Biochemist: The target, an mRNA interferase, has this sequence: MCKRGDIYYVDFGEKAGSEQGGVRPALMVSNNKANKHSPVVTVIPLSARVWKKKYLPTHVQIPLKKSSGLNKPSMALAEQVETLDKTRLGERIGEVLDDMVMEQITVALQIQIGAYAEYN

The starting binder, a nanobody, has this one: QVQLVESGGGLVQPGGSLRLSCAASRSISSVFRVGWYRQAPGKERESVASHYSLGRTIYADSVKGRFTISRDNAKNTVYLQMNSLKPEDTAVYYCTTFNLYSGEQSWGQGTQVTVSS

A model of the two together, with the target as the first chain:
Amino acid sequence: MCKRGDIYYVDFGEKAGSEQGGVRPALMVSNNKANKHSPVVTVIPLSARVWKKKYLPTHVQIPLKKSSGLNKPSMALAEQVETLDKTRLGERIGEVLDDMVMEQITVALQIQIGAYAEYN
Amino acid sequence: QVQLVESGGGLVQPGGSLRLSCAASRSISSVFRVGWYRQAPGKERESVASHYSLGRTIYADSVKGRFTISRDNAKNTVYLQMNSLKPEDTAVYYCTTFNLYSGEQSWGQGTQVTVSS
């Protein structure tokens, strides 16, 4: 069963503009009751491009030692959160091992969906 | 552009306490996120504590219950109260801020904390 915090390969296919396309790691962020019972899940794409001159408040760094299965430091792009059918999940390659990282992901998602009042 | 200067580090015995301060050269009242990172020799820099502008705090599992981050906007200062220190807490501690408007992350030069019996 897929769980919140798991990392899977996902084929995002062709995407427009700044969206992350292709086959890449994705972080499972849907709640575990939904993960157990729903045919769909919610994920955030991960990018290996962790250095930038400017960041969005929805960007969350995932240090290599705070995860398993990733082969380099990665950055979660919560502004690109996406729902997809479970059949689109590829290989499970690991998980986020640190509660602080997952709490930062939660804040980033709240910002993206307008649930963090200071940003509205 | 924001200059951050940490202080309050030093040598302390296991079980002891230290309070780190981070003085900012500009107002931090509108800064979205302030935080403390640490780096021990040969290891990745890791996040220790974060304080968001609406008051939410997030801590690394290894320091929960022992460390408290706070900010005093009137003094433009960020604090890290470190209690029940362990040898594993030995590191250079860095203050950082994230500016929402500019998207820039600023770093101090660090202060050494050594916990040794």

Where do they meet?

Structural biologist: The site combines a helical face of the target, including Met100, Glu103, Gln104, Val107 and Ile111, with the loop around Tyr55 and Pro57 and the end of the chain, Tyr116 to Tyr119. Numbering is sequential along each chain and follows no antibody scheme. All structures and binding effects here are computed, and only experiments could confirm them.

Biochemist: With the starting design as the current lead, what does p.Leu54Tyr do in the binder's CDR2?

Structural biologist: Predicted affinity falls. The leucine rests against target Tyr116 and Glu118, whereas the variant cannot be placed reliably. An aromatic ring may be too bulky there.

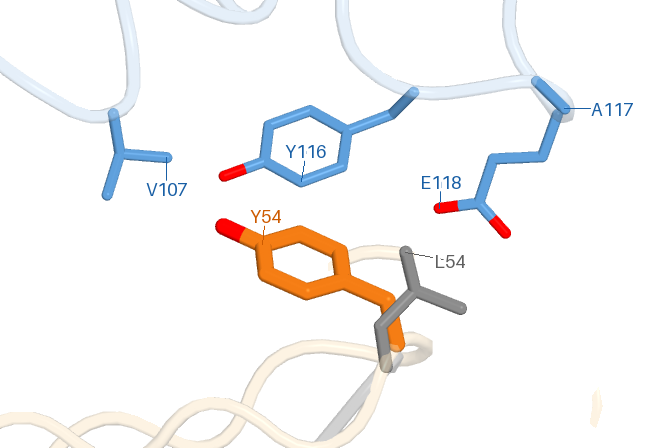
The p.Leu54Tyr replacement near target Tyr116 and Glu118, with the old side chain gray, the new one orange and target residues blue. Throughout, dashed lines are the polar contacts of just the one model drawn; the text counts only contacts that most of the models share.

Biochemist: And a smaller residue, p.Leu54Val?

Structural biologist: Predicted affinity decreases, and the binding orientation is uncertain. Valine is still hydrophobic but shorter, so in this background it may not reach target Tyr116 and Glu118 as well.

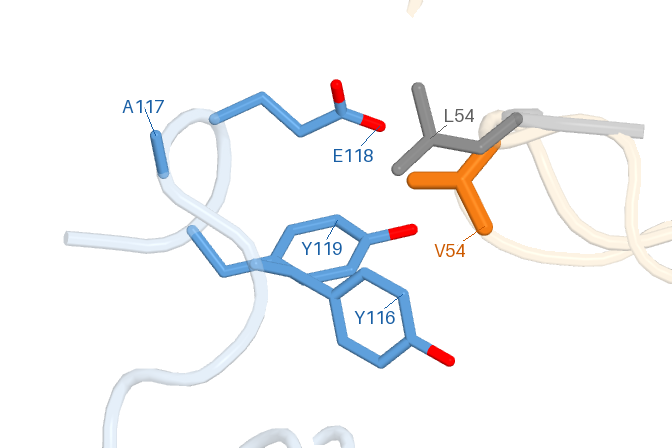
The p.Leu54Val replacement beside target Tyr116, Ala117, Glu118 and Tyr119.

Biochemist: What about p.Tyr52Ile+p.Phe98Met+p.Ser102Ile, across CDR2 and CDR3?

Structural biologist: The combination is predicted to be harmful. In the lead, binder Tyr52 covers target Val107, binder Phe98 lies against target Tyr55 and Pro57, and binder Ser102 grazes target Lys54. Two aromatic surfaces disappear, but with three changes and no dependable model, none can be singled out.

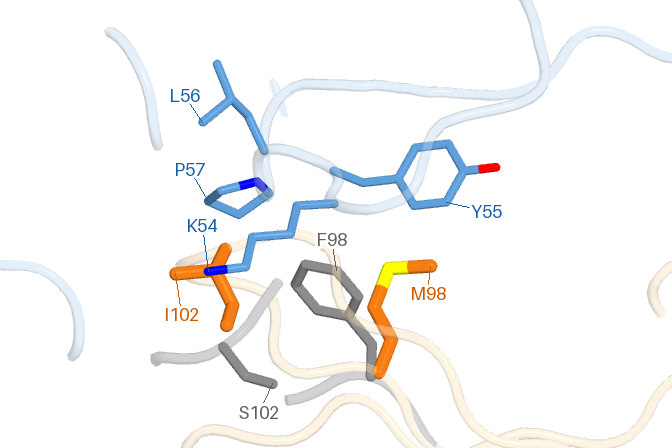
The p.Phe98Met and p.Ser102Ile replacements, laid onto the earlier design's pose, by target Lys54 to Pro57.

Biochemist: How does p.Leu54Thr+p.Ile58Pro+p.Gly103Ile fare?

Structural biologist: It is predicted to diminish binding, and no clear arrangement emerges. Besides altering position 54, it removes binder Ile58, which sits on target Met100, Glu103 and Gln104, and binder Gly103, whose backbone hydrogen-bonds to that of target Tyr55. Proline and isoleucine both restrict the backbone, so either could distort its surroundings.

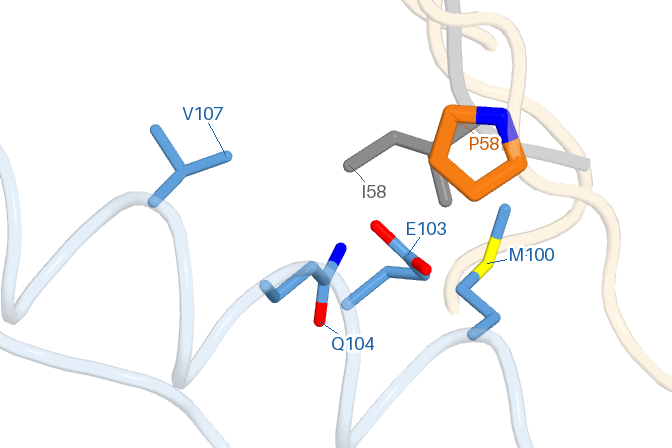
The p.Ile58Pro replacement facing target Met100, Glu103, Gln104 and Val107.

Biochemist: What happens in CDR1 with p.Phe32Asp?

Structural biologist: Predicted affinity falls. The phenylalanine nestles among target Ile111, Tyr116 and Tyr119, and the aspartate variant finds no convincing position. In this lead, the ring may provide hydrophobic cover that a small charged group cannot.

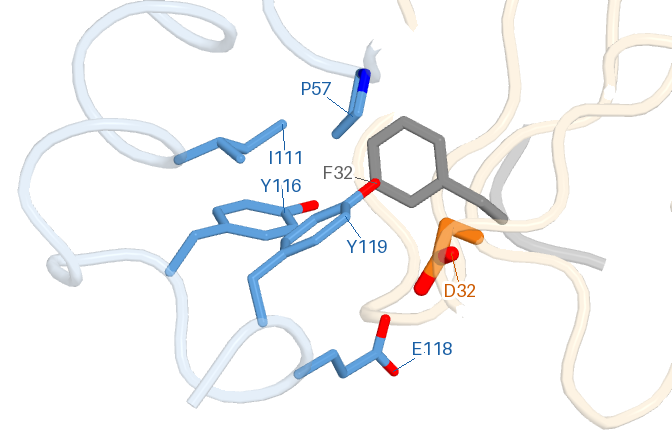
The p.Phe32Asp replacement near target Pro57, Ile111, Tyr116 and Tyr119.

Biochemist: And p.Ser50Arg+p.Ser53Asn+p.Glu104Asp?

Structural biologist: That set is predicted to be damaging. In the lead's CDR2, Ser50 brushes target Met100 and Gln104, and Ser53 hydrogen-bonds to target Glu118; binder Glu104, in CDR3, has no lasting partner. Larger residues at the serines might crowd the interface, though the variant's placement is too doubtful to tell.

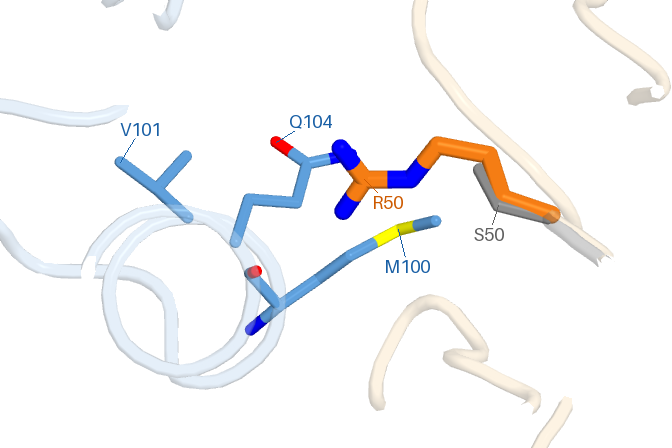
The p.Ser50Arg replacement, laid onto the earlier design's pose, near target Met100, Val101 and Gln104.

Biochemist: Does p.Asn99Lys in CDR3 matter?

Structural biologist: Predicted affinity decreases. The asparagine makes no consistent contact with the target and the variant has no reliable fit, so the contacts offer no explanation.

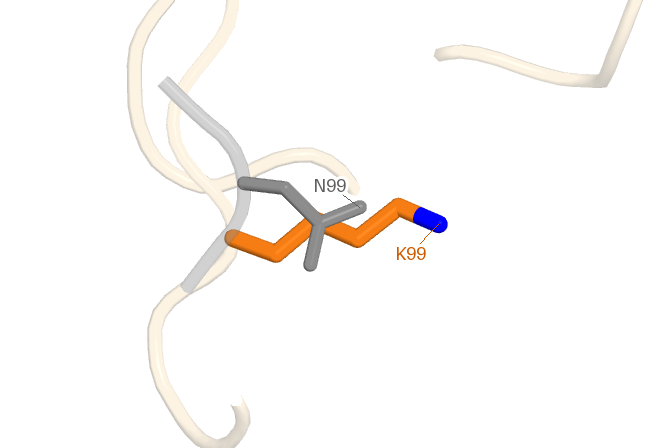
The p.Asn99Lys replacement, with no target residue close enough to be drawn.

Biochemist: What of p.Tyr59Trp in CDR2?

Structural biologist: It is predicted to be harmful. The tyrosine only skims target Met100, and the larger ring leaves the complex poorly defined. So light a contact says little about why.

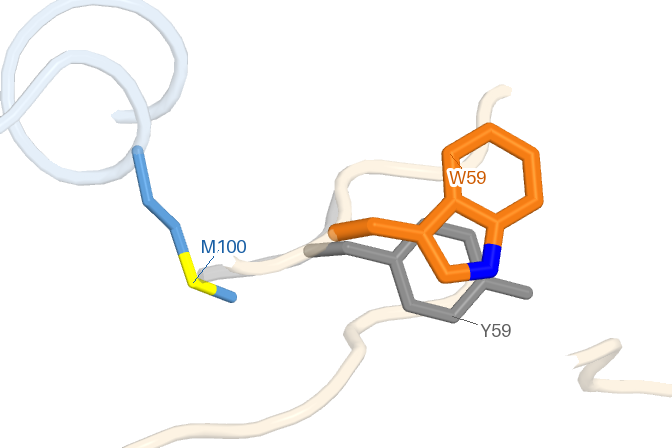
The p.Tyr59Trp replacement beside target Met100.

Biochemist: Suppose position 32 keeps a ring, with p.Phe32His?

Structural biologist: Predicted affinity falls, with no trustworthy pose. Histidine is smaller and more polar than phenylalanine, and probably a poorer partner for target Ile111, Tyr116 and Tyr119 in this background.

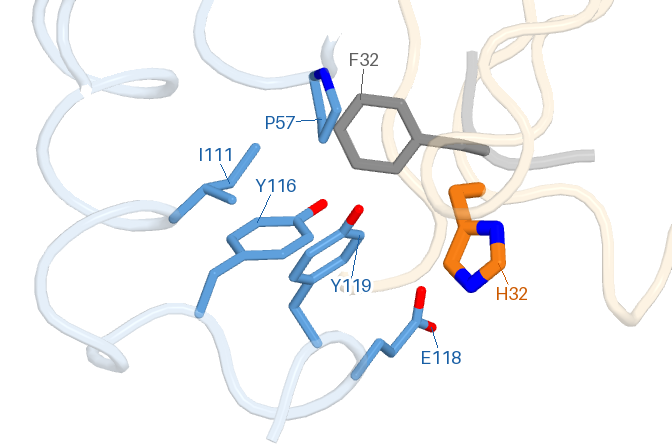
The p.Phe32His replacement near target Pro57, Ile111, Tyr116 and Tyr119.

Biochemist: What does p.Leu54Thr do alone?

Structural biologist: It is predicted to diminish binding, and the docking is ambiguous. Threonine shortens the side chain and adds a hydroxyl, which may weaken the contact that leucine makes with target Tyr116 and Glu118.

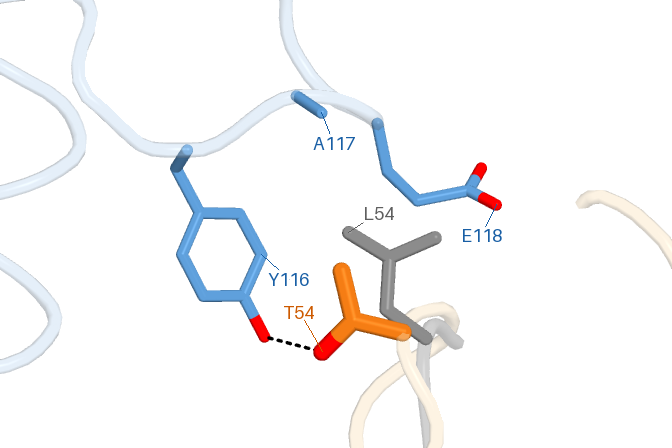
The p.Leu54Thr replacement beside target Tyr116, Ala117 and Glu118.

Biochemist: And p.Ile58Leu+p.Tyr59Ile+p.Phe98Leu?

Structural biologist: Predicted affinity decreases, without a settled binding mode. All three stay hydrophobic, but they reshape the surfaces that meet the target's Met100 helix and Tyr55 loop. Shape may matter as well as greasiness, although their effects cannot be separated.

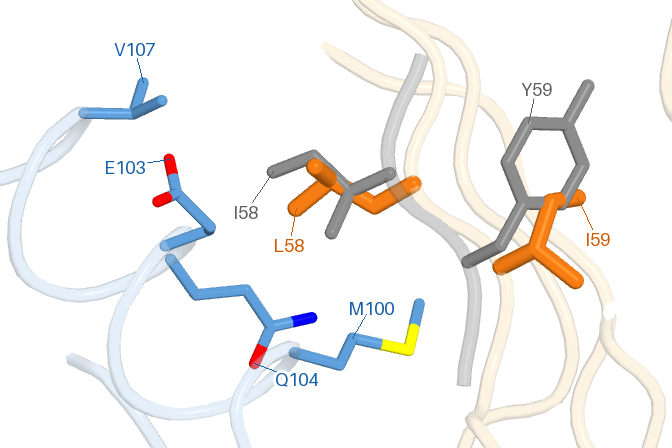
The p.Ile58Leu and p.Tyr59Ile replacements by target Met100, Glu103, Gln104 and Val107.

Biochemist: How about p.Ser50Arg by itself?

Structural biologist: It is predicted to be damaging even alone. The serine just reaches target Met100 and Gln104, and the variant cannot be positioned with confidence. A long, charged arginine may lack room against that helix.

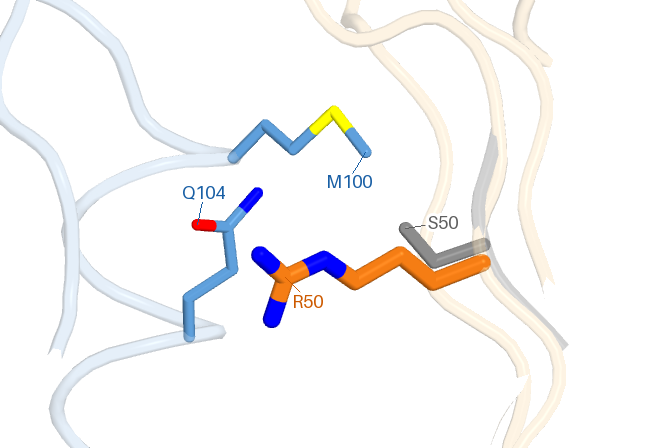
The p.Ser50Arg replacement facing target Met100 and Gln104.

Biochemist: What does p.Leu100Trp do in CDR3?

Structural biologist: Predicted affinity rises. The leucine contacts target Pro57 and Tyr119; tryptophan keeps both and also reaches target Ile111. Its broad ring plausibly fills the hydrophobic space between loop and helix more completely. This variant becomes the current lead.

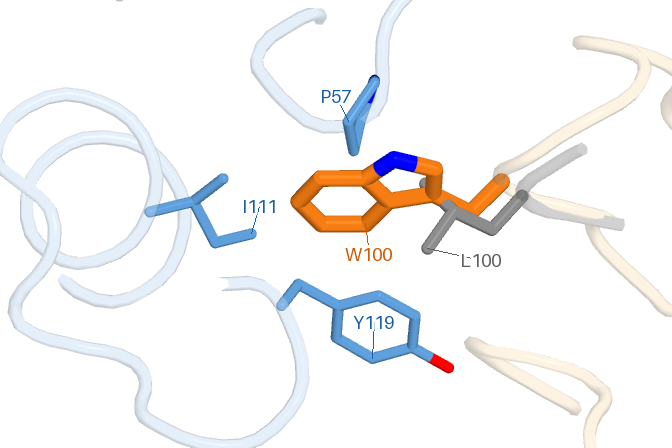
The p.Leu100Trp replacement among target Pro57, Ile111 and Tyr119.

Biochemist: On that background, what does p.Leu54Val do?

Structural biologist: Now it is predicted to boost binding. Valine keeps leucine's contacts with target Tyr116 and Glu118, adds target Tyr119, and hydrogen-bonds to that tyrosine through its own backbone, as does binder Ser53. Binder Arg56 gains hydrogen bonds to target Gln110 and Tyr116. In exchange, binder Phe32 leaves target Tyr116, and binder Glu46 loses its contact and salt bridge with target Lys65. Perhaps the shorter side chain lets CDR2 settle closer once binder Trp100 anchors the complex. The current lead now carries both replacements.

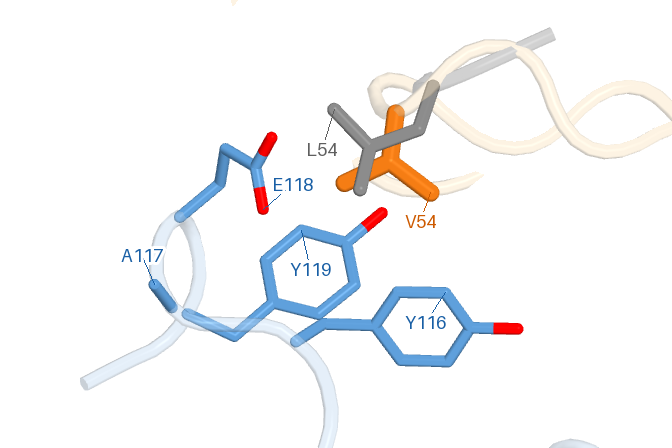
The p.Leu54Val replacement against target Tyr116, Glu118 and Tyr119.

Biochemist: What about p.Ile58Leu+p.Trp100Leu+p.Ser102Gly?

Structural biologist: Predicted affinity falls sharply, and the pose becomes unreliable. The variant gives up the tryptophan against target Pro57, Ile111 and Tyr119, reshapes the binder's contact with the Met100 helix, and removes a serine close to target Lys54. Losing the ring is a plausible cause, but it is not isolated here.

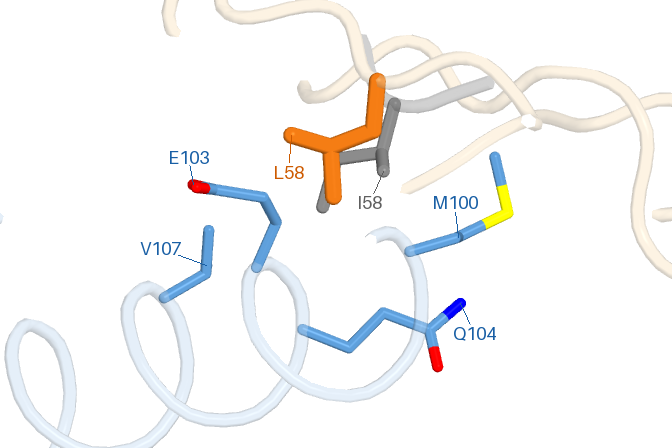
The p.Ile58Leu replacement facing target Met100, Glu103, Gln104 and Val107.

Biochemist: And p.Asn99Lys on the current lead?

Structural biologist: It is predicted to be very harmful. The asparagine still has no steady target partner, and the variant has no well-defined orientation. An indirect effect on the shape of CDR3 is possible, but the contacts do not show one.

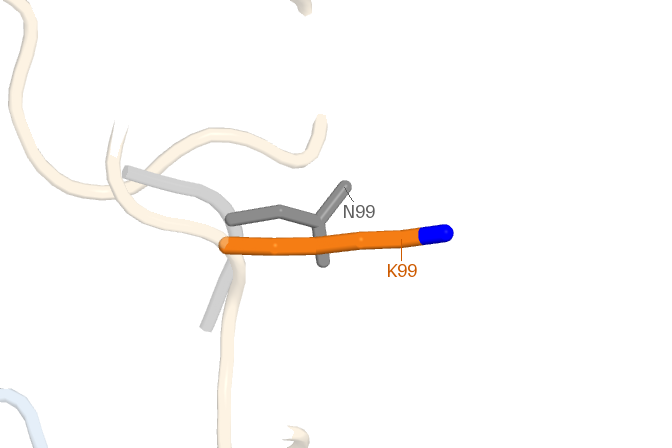
The p.Asn99Lys replacement, with no target residue within drawing range.

Biochemist: How does p.Gly103Glu in CDR3 fare?

Structural biologist: Predicted affinity decreases steeply. Glutamate keeps glycine's backbone hydrogen bond to target Tyr55 and adds a salt bridge with target Lys54, while binder Gln105 gains contact with Tyr55. However, binder Phe32 loses target Ile111, and binder Ser53 and Val54 lose their backbone bonds to target Tyr119. An exposed salt bridge often contributes little, and this one may come with a less favorable seating of the binder.

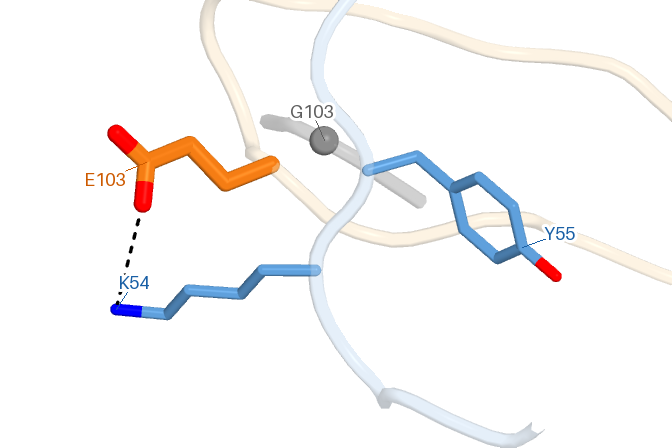
The p.Gly103Glu replacement beside target Lys54 and Tyr55.

Biochemist: What happens with p.Phe32Asp+p.Phe98Gly+p.Asn99Lys?

Structural biologist: Together they are predicted to be advantageous, and this becomes the current lead. Binder Asp32 keeps phenylalanine's contacts with target Pro57 and Tyr119, gives up Ile111, and hydrogen-bonds to Tyr119. Binder Phe98 lay against target Tyr55, Leu56 and Pro57, whereas Gly98 only grazes Tyr55, as Lys99 now does. Binder Glu44 gains hydrogen bonds to the backbone of target Leu64 and Lys65, and binder Ser50 gains one to target Gln104.

The backbone bonds from binder Ser53 and Val54 to target Tyr119 disappear here too, so their loss alone is unlikely to explain the glutamate result. Glycine might let CDR3 rearrange, and binder Trp100 may cover target Ile111 well enough to free position 32. Still, no single replacement can take the credit, and two were unfavorable alone in earlier leads.

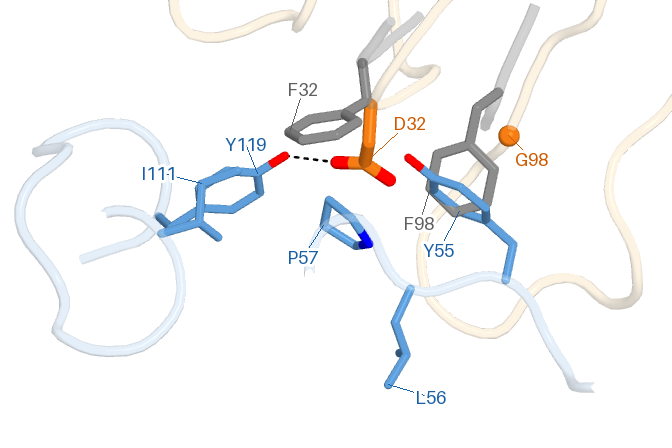
The p.Phe32Asp and p.Phe98Gly replacements near target Tyr55, Leu56, Pro57, Ile111 and Tyr119.

Biochemist: What does the reversion p.Trp100Leu do here?

Structural biologist: It is predicted to diminish binding greatly. Tryptophan touches target Leu56, Pro57, Ile111 and Tyr119, and leucine retains all but Leu56. Binder Tyr101 also loses target Leu56 and its backbone bond with Tyr55, and binder Arg56 loses its packing against target Tyr116. New hydrogen bonds from binder Ser47 to target Gln104 and binder Tyr101 to target Gln112 apparently do not compensate. The large ring seems to support neighboring contacts as well as its own.

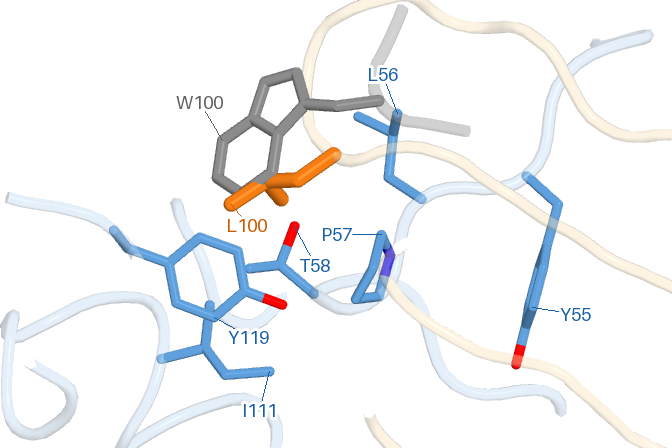
The p.Trp100Leu replacement among target Leu56, Pro57, Ile111 and Tyr119.

Biochemist: Which design comes out best overall?

Structural biologist: The one carrying p.Phe32Asp+p.Leu54Val+p.Phe98Gly+p.Asn99Lys+p.Leu100Trp. Its predicted affinity is far above that of the start, though the modelled interface is only moderately certain.

Its sequence is: QVQLVESGGGLVQPGGSLRLSCAASRSISSVDRVGWYRQAPGKERESVASHYSVGRTIYADSVKGRFTISRDNAKNTVYLQMNSLKPEDTAVYYCTTGKWYSGEQSWGQGTQVTVSS

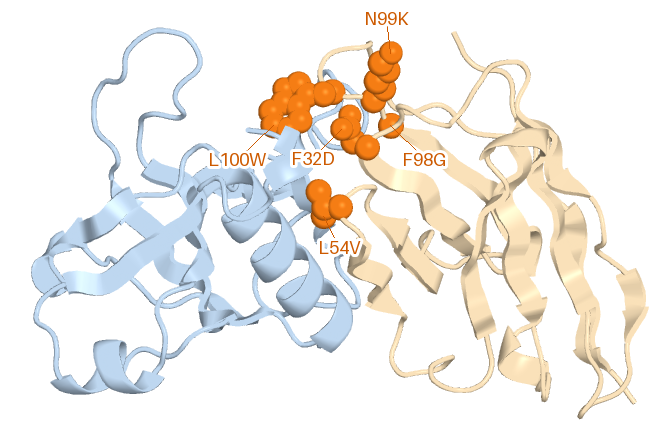
The whole final complex, with the target pale blue, the binder pale orange and side chains that differ from the start as orange spheres.

Biochemist: So what does this target want from a binder?

Structural biologist: The predictions most clearly favor a large aromatic side chain at binder position 100, where tryptophan spans target Leu56, Pro57, Ile111 and Tyr119. With that present, they favor a compact, hydrophobic valine at 54, against target Tyr116, Glu118 and Tyr119. Asp32, Gly98 and Lys99 in the binder are supported only as a group.

The favored design also keeps binder Tyr52 and Ile58 as nonpolar cover for the helix around target Val107, a small Ser50 bonding to target Gln104, and binder Arg56 pairing with target Glu103. Binder Tyr101 and Gly103 hold the backbone of target Tyr55, while framework Glu44 and Glu46 engage the target's Leu64 to Lys66 stretch. Most of these were never varied alone.

The predictions argue against leucine at binder position 100, arginine at 50, glutamate at 103 and lysine at 99 by itself. In the starting background they also disfavor tryptophan at 59, tyrosine or threonine at 54 and a lone polar replacement at 32. They favor securing the hydrophobic anchor first, then reassessing nearby replacements, whose effects can reverse as their surroundings change.